A tyrosine on an exposed strand lies at the heart of this site on bacterial small ribosomal subunit protein bS16. Our binder is a nanobody. Nothing here comes from experiment: structures and outcomes alike are computed.

Target: MAVKIRLTRIGRHKDPFYRIVAADSRYARDGRYIEQIGYFDPQNGVENATIDEELALKWLNLGAQPSDTVKAVFKAKGLNAKHAGVEDKKPAKKAAKKVEEK

Starting binder: EVQLVESGGGLVQPGRSLTLSCAASGFTVSFSDMGWYRQAPGKQRELVAAIEFKRKTYADSVKGRFTISRDNAKNSIYLQMNSLRPEDTALYYCAKIQPVTGNGRPSFEADYWGQGTQVTVSS

Modelled complex:
């Protein structure tokens, strides 16, 4: 089972902006998700995305794979540098086992 | 561990105002979709207001009278209810919601509910 960090379009009222979510890759893109990490309004640019950084790092540490747009958002918020230090030290398989046991 | 605690309900006369509060714990309100629902006796629970980031959505019956808001510092949402009417009498619930946008109209499903706070509008 793979977890993705991806955008879900908020389609009401023809005013597109997005939720940033951790979701099982088998779920429909606009359907269920595991946790909401934040919001992204393209009109405000990636630097101004609203992100729970602690939650974003949690999912990255668990091996979740961000989409290309989410990667750009995380880069603009400085999360890639923080995660690169952590991810380089944790094999995904080992991290998944630790989370389950705890 | 998610908890939602509503407060601010009471008995008020028609035309008066009331502010409901919902304190959240176990998650961060500023990054979450939230809503207020109500259930009058003998009726189904209905959405009153929702807040999704900067978007606010209201039931037609309360539009122009009720305002949903969020205070990120207090991890809380509020419902300002002005010009109250007897038909606003209901048990009001705070909810953490997960919008569902299937093939039809989008809808809100609540992941977590508070216990509710009673609002009674009567002479």
């Amino acid at each position: 089972m793979a977890v993705k960090i991806r955008l879900t379009r908020i389609g009401r009222h023809k005013d597109p902006f997005y939720r940033i979510v951790a979701a099982d890759s088998r779920y429909a893109r606009d359907g269920r998700y595991i946790e909401q990490i934040g919001y992204f309004d393209p009109q405000n640019g990636v630097e101004n995305a609203t992100i729970d950084e602690e939650l974003a790092l949690k999912w990255l540490n668990l091996g979740a794979q961000p989409s290309d747009t989410v990667k750009a958002v995380f880069k603009a918020k400085g999360l890639n540098a923080k995660h690169a230090g952590v991810e380089d030290k944790k094999p995904a398989k080992k991290a998944a086992k630790k989370v389950e046991e705890k | 561990e998610v908890q939602l605690v509503e407060s601010g309900g009471g008995l008020v006369q028609p035309g008066r105002s009331l502010t409901l509060s919902c304190a959240a714990s176990g998650f961060t309100v500023s990054f979450s979709d939230m809503g207020w629902y109500r259930q009058a006796p003998g009726k189904q629970r209905e959405l009153v207001a929702a807040i999704e980031f900067k978007r606010k959505t209201y039931a037609d019956s309360v539009k122009g009278r009720f305002t949903i808001s969020r205070d990120n510092a207090k991890n809380s949402i509020y419902l300002q209810m002005n010009s109250l009417r007897p038909e606003d009498t209901a048990l009001y619930y705070c909810a953490k919601i997960q919008p569902v946008t299937g093939n039809g109209r989008p809808s809100f499903e609540a992941d977590y509910w508070g216990q509710g706070t009673q609002v009674t509008v009567s002479s």

Numbering runs sequentially along each chain, not by an antibody scheme. That tyrosine, target Y39, hydrogen-bonds with binder S32 and D33 in CDR1 and F53 in CDR2. Target R19 forms salt bridges with binder D33 and E52, while CDR3 reaches the target loop from D30 to Y33. Each step makes one or more swaps in the baseline, the best binder so far.

## Step 1: S30I/T57W/P99E

Could S30I/T57W/P99E give the binder a tighter hold?

Result: No, the predicted hold is looser.

Binder P99 in CDR3 rests against target R19, whereas binder S30 only grazes the target and T57 makes no lasting contact. The variant cannot be placed reliably, so proline's loss is only a suspect.

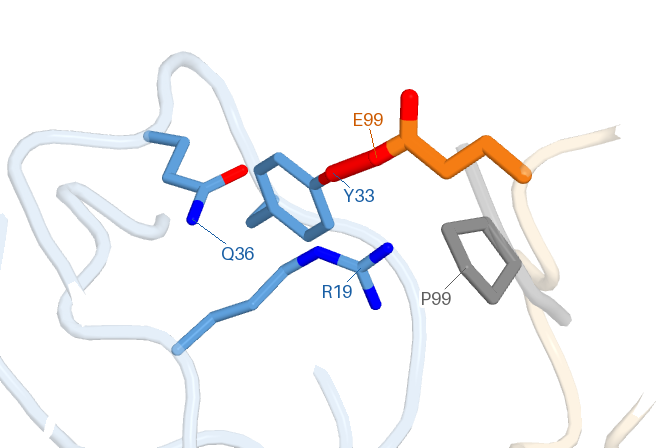
P99E near target R19, Y33 and Q36, with the old side chain gray, the new one orange and target residues blue. Each close-up shows one of several predicted models, with close polar atoms joined by dashes; some don't hold up in repeat predictions, and the text doesn't count them.

## Step 2: F31L/Q98R

How does F31L/Q98R compare with the baseline?

Result: It is predicted to outperform the baseline, and both swaps carry forward.

In CDR1, leucine keeps phenylalanine's packing against target T50, I51 and D52, though a backbone hydrogen bond to Q36 drops out. In CDR3, arginine holds target Y33 as glutamine does, and elsewhere binder R55 gains contact with target I10. We cannot credit either swap alone.

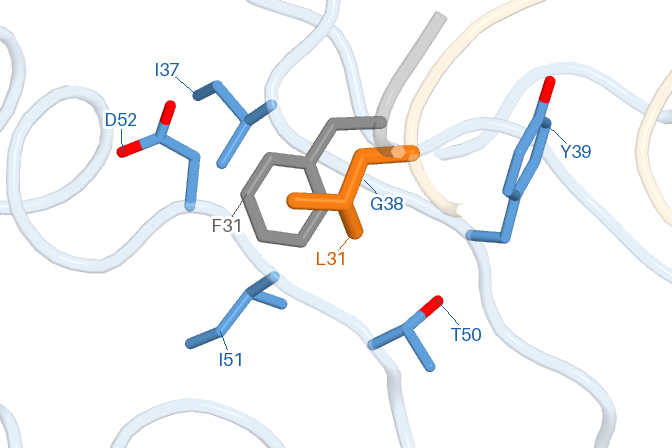
F31L beside target T50, I51 and D52.

## Step 3: S32W

If we pass over S32W, do we miss a better binder?

Result: No, predicted binding declines.

Binder S32 makes a backbone hydrogen bond to target Y39. Tryptophan loses it and merely brushes Q36 and Y39, while binder E52 leaves target I10. The large ring probably keeps the backbones apart.

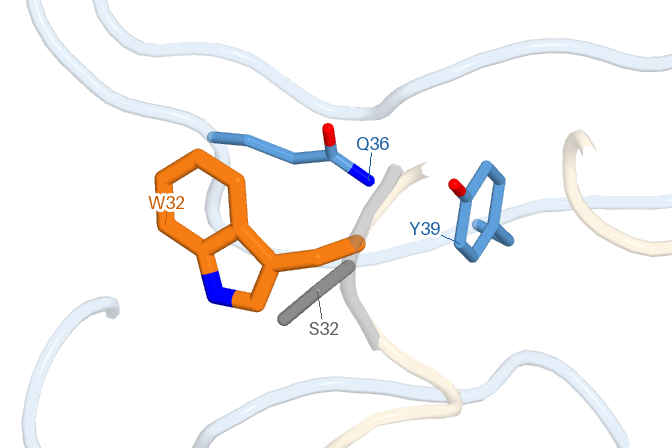
S32W beside target Q36 and Y39.

## Step 4: S30F/L31K/R55S

Is the S30F/L31K/R55S version a better binder?

Result: No, it is predicted to be far poorer.

No trustworthy pose emerges, so consider the old contacts. Lysine brings charge to where binder L31 packs against target T50, I51 and D52. In CDR2, serine lacks the reach that takes R55 to target I10 and F17. Either could hurt, as could the added bulk at binder position 30.

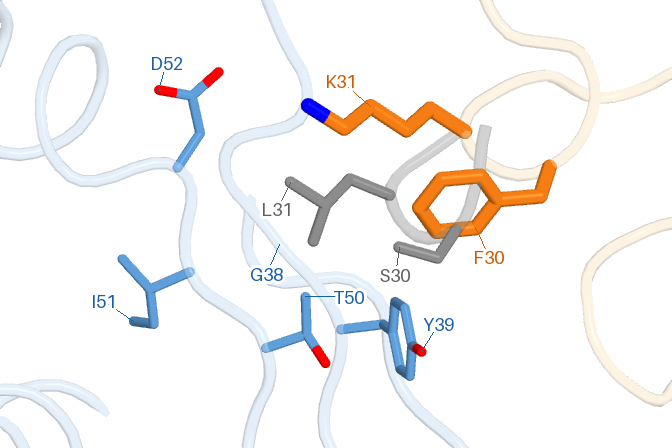
L31K and S30F near target Y39, T50, I51 and D52.

## Step 5: S30T/R98K/T101V

Does S30T/R98K/T101V impair binding?

Result: Yes, predicted binding is impaired.

These swaps look mild, but two alter CDR3 contacts: binder R98 bonds to the backbone of target Y33, and binder T101 lies against target G31. Lysine keeps the charge without arginine's flat, bond-rich tip. With the variant's placement uncertain, the cause stays open.

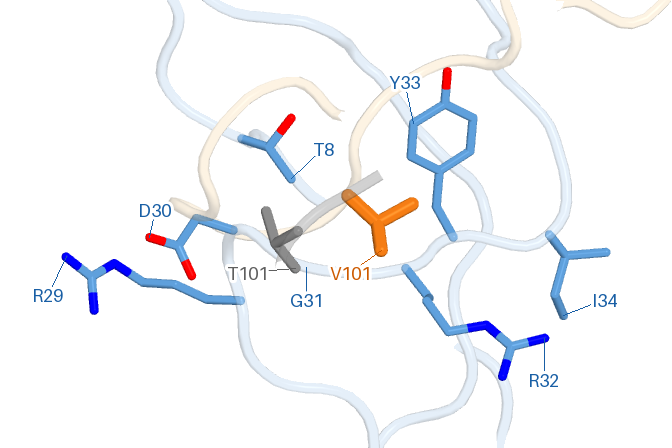
T101V, laid onto the earlier design's pose, near target D30, G31 and Y33.

## Step 6: S32N

Up, down or flat: where does binding go after S32N?

Result: Up, by prediction, and N32 joins the baseline.

Both residues make the same backbone hydrogen bond to target Y39, so the contacts do not explain the gain. Set beside tryptophan, this suggests room for a modest polar side chain but not a bulky ring.

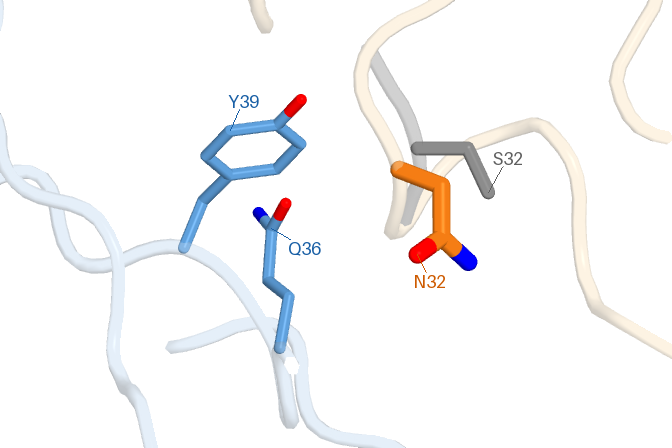
S32N beside target Q36 and Y39.

## Step 7: N32S/R55Y/G102P

Could N32S/R55Y/G102P tighten the hold?

Result: No, the modelled hold is far looser.

N32S undoes the previous gain. R55Y removes an arginine that bonds to the backbone of target I10, and G102P may restrict CDR3's shape, although the glycine has no stable target contact. Without a dependable pose, we cannot apportion the loss.

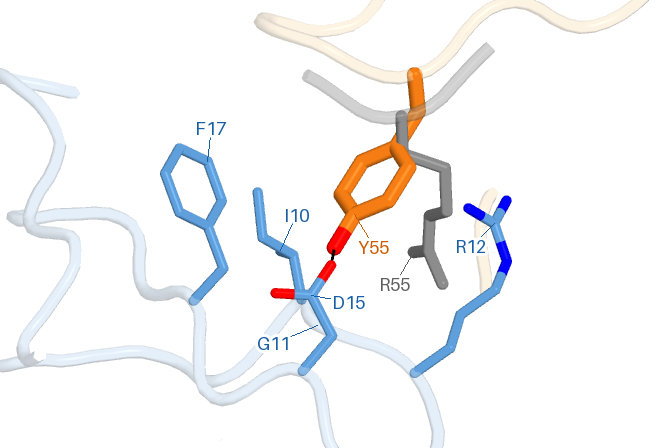
R55Y near target I10, R12 and F17.

## Step 8: R55K

How does R55K measure up against the baseline?

Result: It is predicted to match the baseline, which keeps R55.

Lysine gives up the hydrogen bond to the backbone of target I10, but still leans on that residue and adds F17. The loss and gain may cancel.

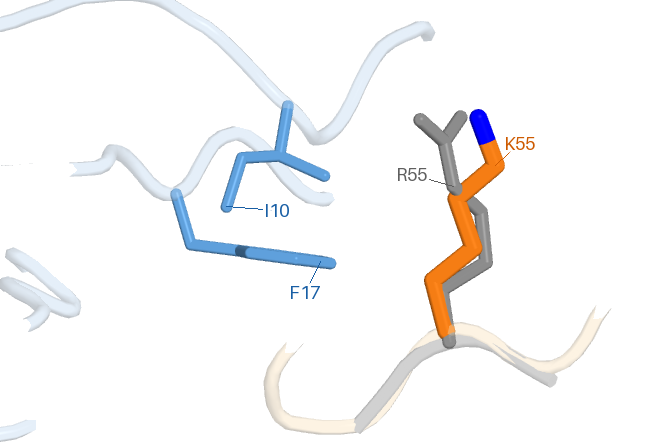
R55K beside target I10 and F17.

## Step 9: L31T

Would skipping L31T mean missing a better binder?

Result: Yes, it is predicted to bind better, so we keep it.

Like leucine in this baseline, threonine makes a backbone hydrogen bond to target Q36 and contacts T50, I51 and D52. It also meets target G38. Glycine has no side chain, so a compact, branched neighbor can plausibly settle close to the strand.

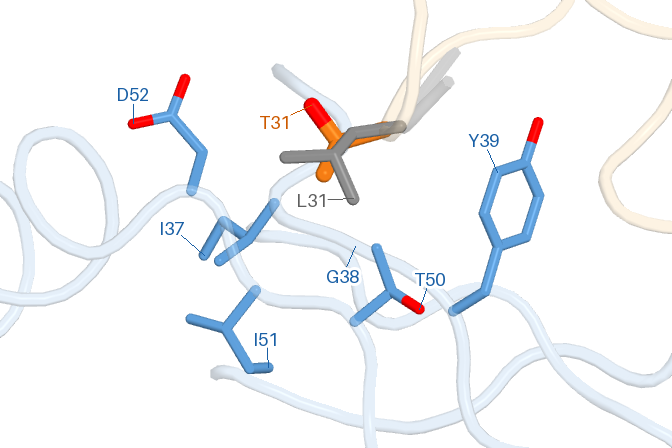
L31T among target G38, T50, I51 and D52.

## Step 10: P99L

Does P99L make a better binder than the baseline?

Result: No, a far poorer one is predicted.

Binder P99 now touches both target R19 and Y33. Leucine keeps only R19, and a new hydrogen bond from binder T101 to the backbone of target D30 does not compensate. Proline's ring probably supplies both a close fit and a firm bend in CDR3.

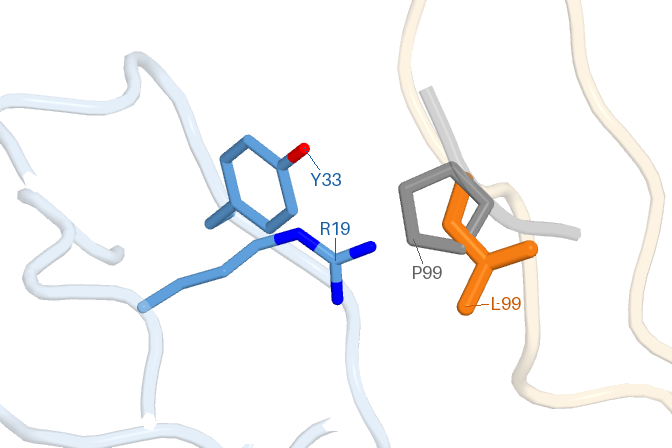
P99L beside target R19 and Y33.

## Step 11: T28N/R55K/T101L

Does binding suffer with T28N/R55K/T101L?

Result: No, predicted binding improves, and all three swaps enter the baseline.

In CDR1, N28 turns a glancing contact with target D52 into a hydrogen bond. Binder L101 covers target D30 as well as G31, while binder K55 trades target I10 for F17. Since R55K alone is neutral in step 8, the other two are likelier contributors, though neither is isolated.

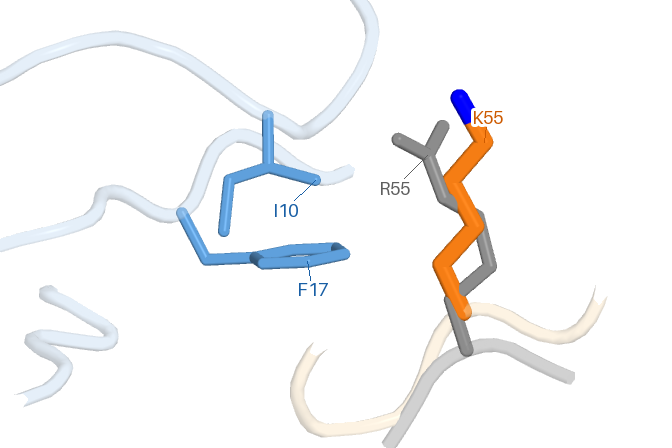
R55K near target I10 and F17.

## Step 12: T31H

Is binding up, down or flat after T31H?

Result: Down, and sharply, in the prediction.

Histidine gains a hydrogen bond to the backbone of target I51 but loses G38, and binder N28 loses its bond to target D52. The ring may displace CDR1: a new hydrogen bond need not repay a disturbed fit.

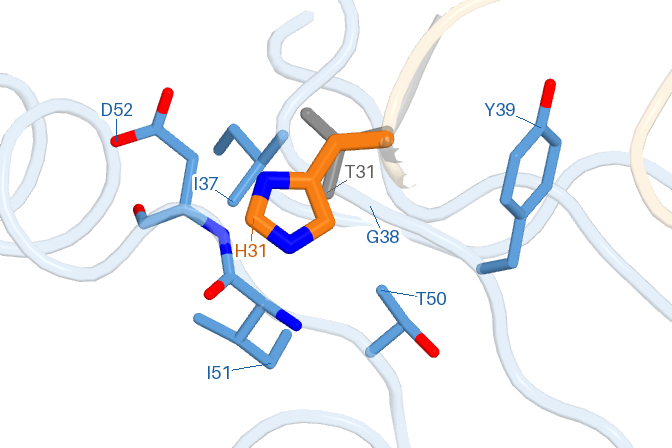
T31H among target G38, T50, I51 and D52.

## Step 13: N28V/D33A

Might N28V/D33A strengthen the binder's grip?

Result: No, the computed grip is much weaker.

Valine touches target D52, but its side chain cannot hydrogen-bond. Alanine loses binder D33's salt bridge to target R19 and its bonds to Y39. Binder F53 also loses its backbone bond to Y39, although binder E52 picks up contacts there. This broad disruption points toward D33A without isolating it.

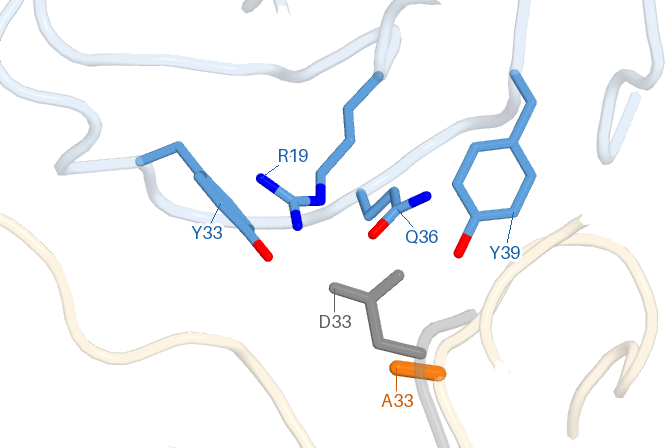
D33A near target R19, Y33, Q36 and Y39.

## Step 14: L101W

How does L101W fare against the baseline?

Result: It is expected to perform about equally, so L101 stays.

Tryptophan remains against target G31 and exchanges packing on D30 for a hydrogen bond to its backbone. This position seems to tolerate extra bulk without rewarding it.

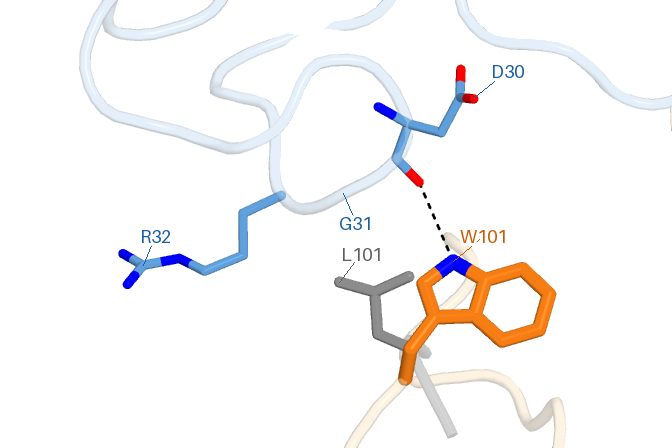
L101W beside target D30, G31 and R32.

## Step 15: K54V/R98W

If we drop K54V/R98W, do we lose a better binder?

Result: No, predicted binding falls steeply.

In CDR2, valine retains contact with target F17 but forfeits lysine's salt bridges to D15 and D41. Tryptophan shifts to target R32, abandoning arginine's bonds to the backbone of Y33 and I34. Both losses probably matter, and a new salt bridge from binder D111 to target R32 does not offset them.

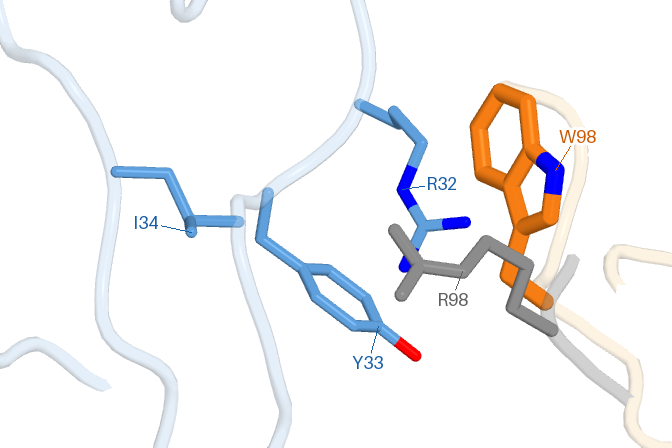
R98W near target R32, Y33 and I34.

## Step 16: F53I/R98Q

Is F53I/R98Q an improvement on the baseline?

Result: No, it is a much poorer binder in the prediction.

Binder F53 nestles against target F17, Y39 and D41, and isoleucine lacks its broad aromatic face. Glutamine at binder position 98 removes a charge, though it does engage target Y33 in the starting design. The variant's pose is too uncertain to show what fails.

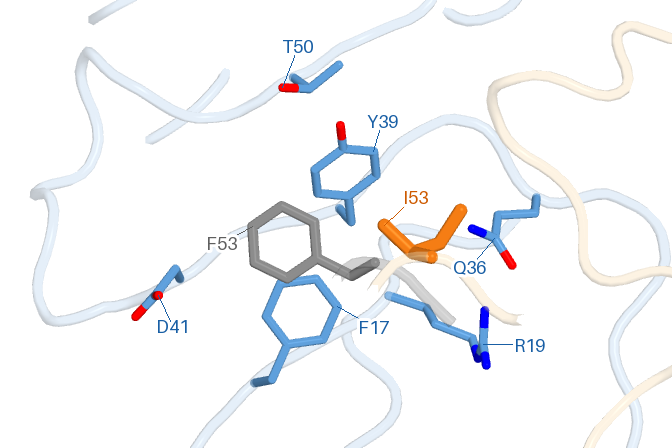
F53I near target F17, Y39 and D41.

## Step 17: T31S/R98S

Does T31S/R98S weaken binding?

Result: Yes, predicted binding is greatly weakened.

Binder S31 keeps the backbone bond to target Q36 but loses threonine's packing against G38, T50, I51 and D52. Binder S98 scarcely reaches target Y33 and loses arginine's hydrogen bonds. Both serines appear too small, though their effects cannot be separated.

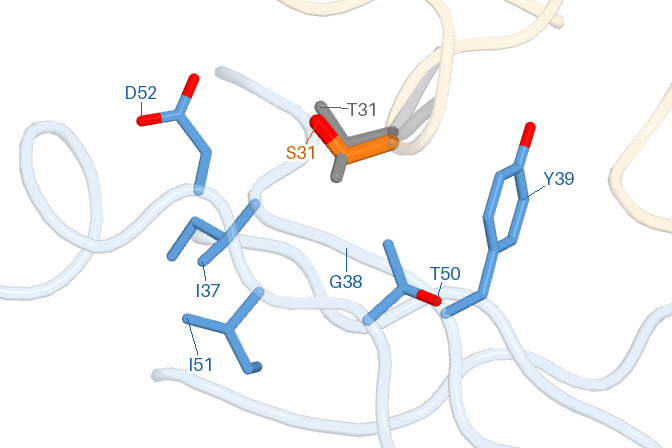
T31S among target G38, T50, I51 and D52.

## Step 18: F53W/R98Y

Up, down or flat for F53W/R98Y?

Result: Predicted binding goes far down.

Tryptophan keeps target F17 and Y39 but loses D41. Tyrosine only skims target Y33, without arginine's bonds to the backbone, and binder L101 leaves target G31. An aromatic ring again seems a poor substitute for R98, but F53W may share the blame.

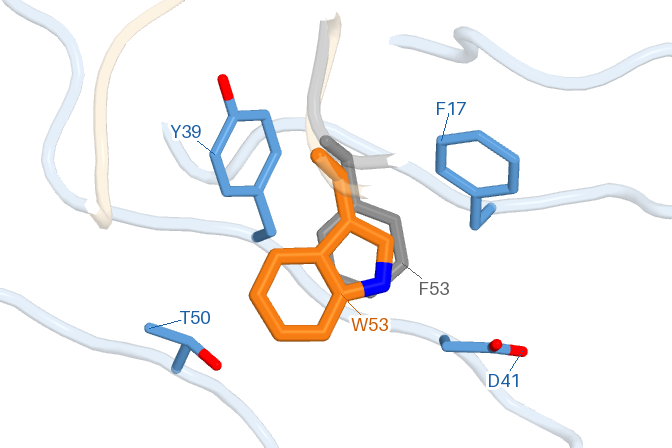
F53W near target F17, Y39 and D41.

## What does this target want?

The best design overall comes from step 11. It differs from the start by T28N/F31T/S32N/R55K/Q98R/T101L and is predicted to bind far better, with a confidently modelled interface.

Final binder: EVQLVESGGGLVQPGRSLTLSCAASGFNVSTNDMGWYRQAPGKQRELVAAIEFKKKTYADSVKGRFTISRDNAKNSIYLQMNSLRPEDTALYYCAKIRPVLGNGRPSFEADYWGQGTQVTVSS

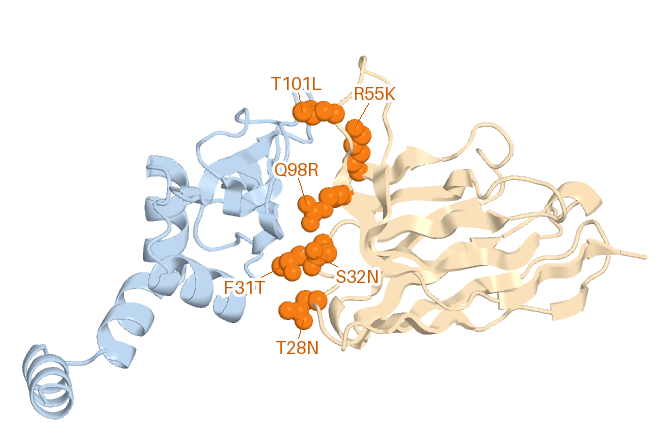
The final complex, with the target pale blue, the binder pale orange and side chains that differ from the start as orange spheres.

In CDR1, the predictions favor compact polar residues: threonine at 31 against target G38 and T50 to D52, and asparagine at 32 beside target Y39. Single swaps support both, as they support proline at 99 in CDR3, against target R19 and Y33.

Combined swaps suggest the rest less firmly. The predictions favor an acidic binder D33 for target R19 and Y39, an aromatic F53 against target F17 and Y39, and a positive K54 for target D15 and D41. They also favor hydrogen-bond donors: binder R98 for the backbone of target Y33 and I34, and binder N28 for target D52. Binder position 55 accepts lysine or arginine, and 101 leucine or tryptophan.

What should we avoid? The predictions disfavor histidine at binder position 31, tryptophan at 32, leucine at 99, and combinations that strip away the salt bridges or the bonds to the target's backbone.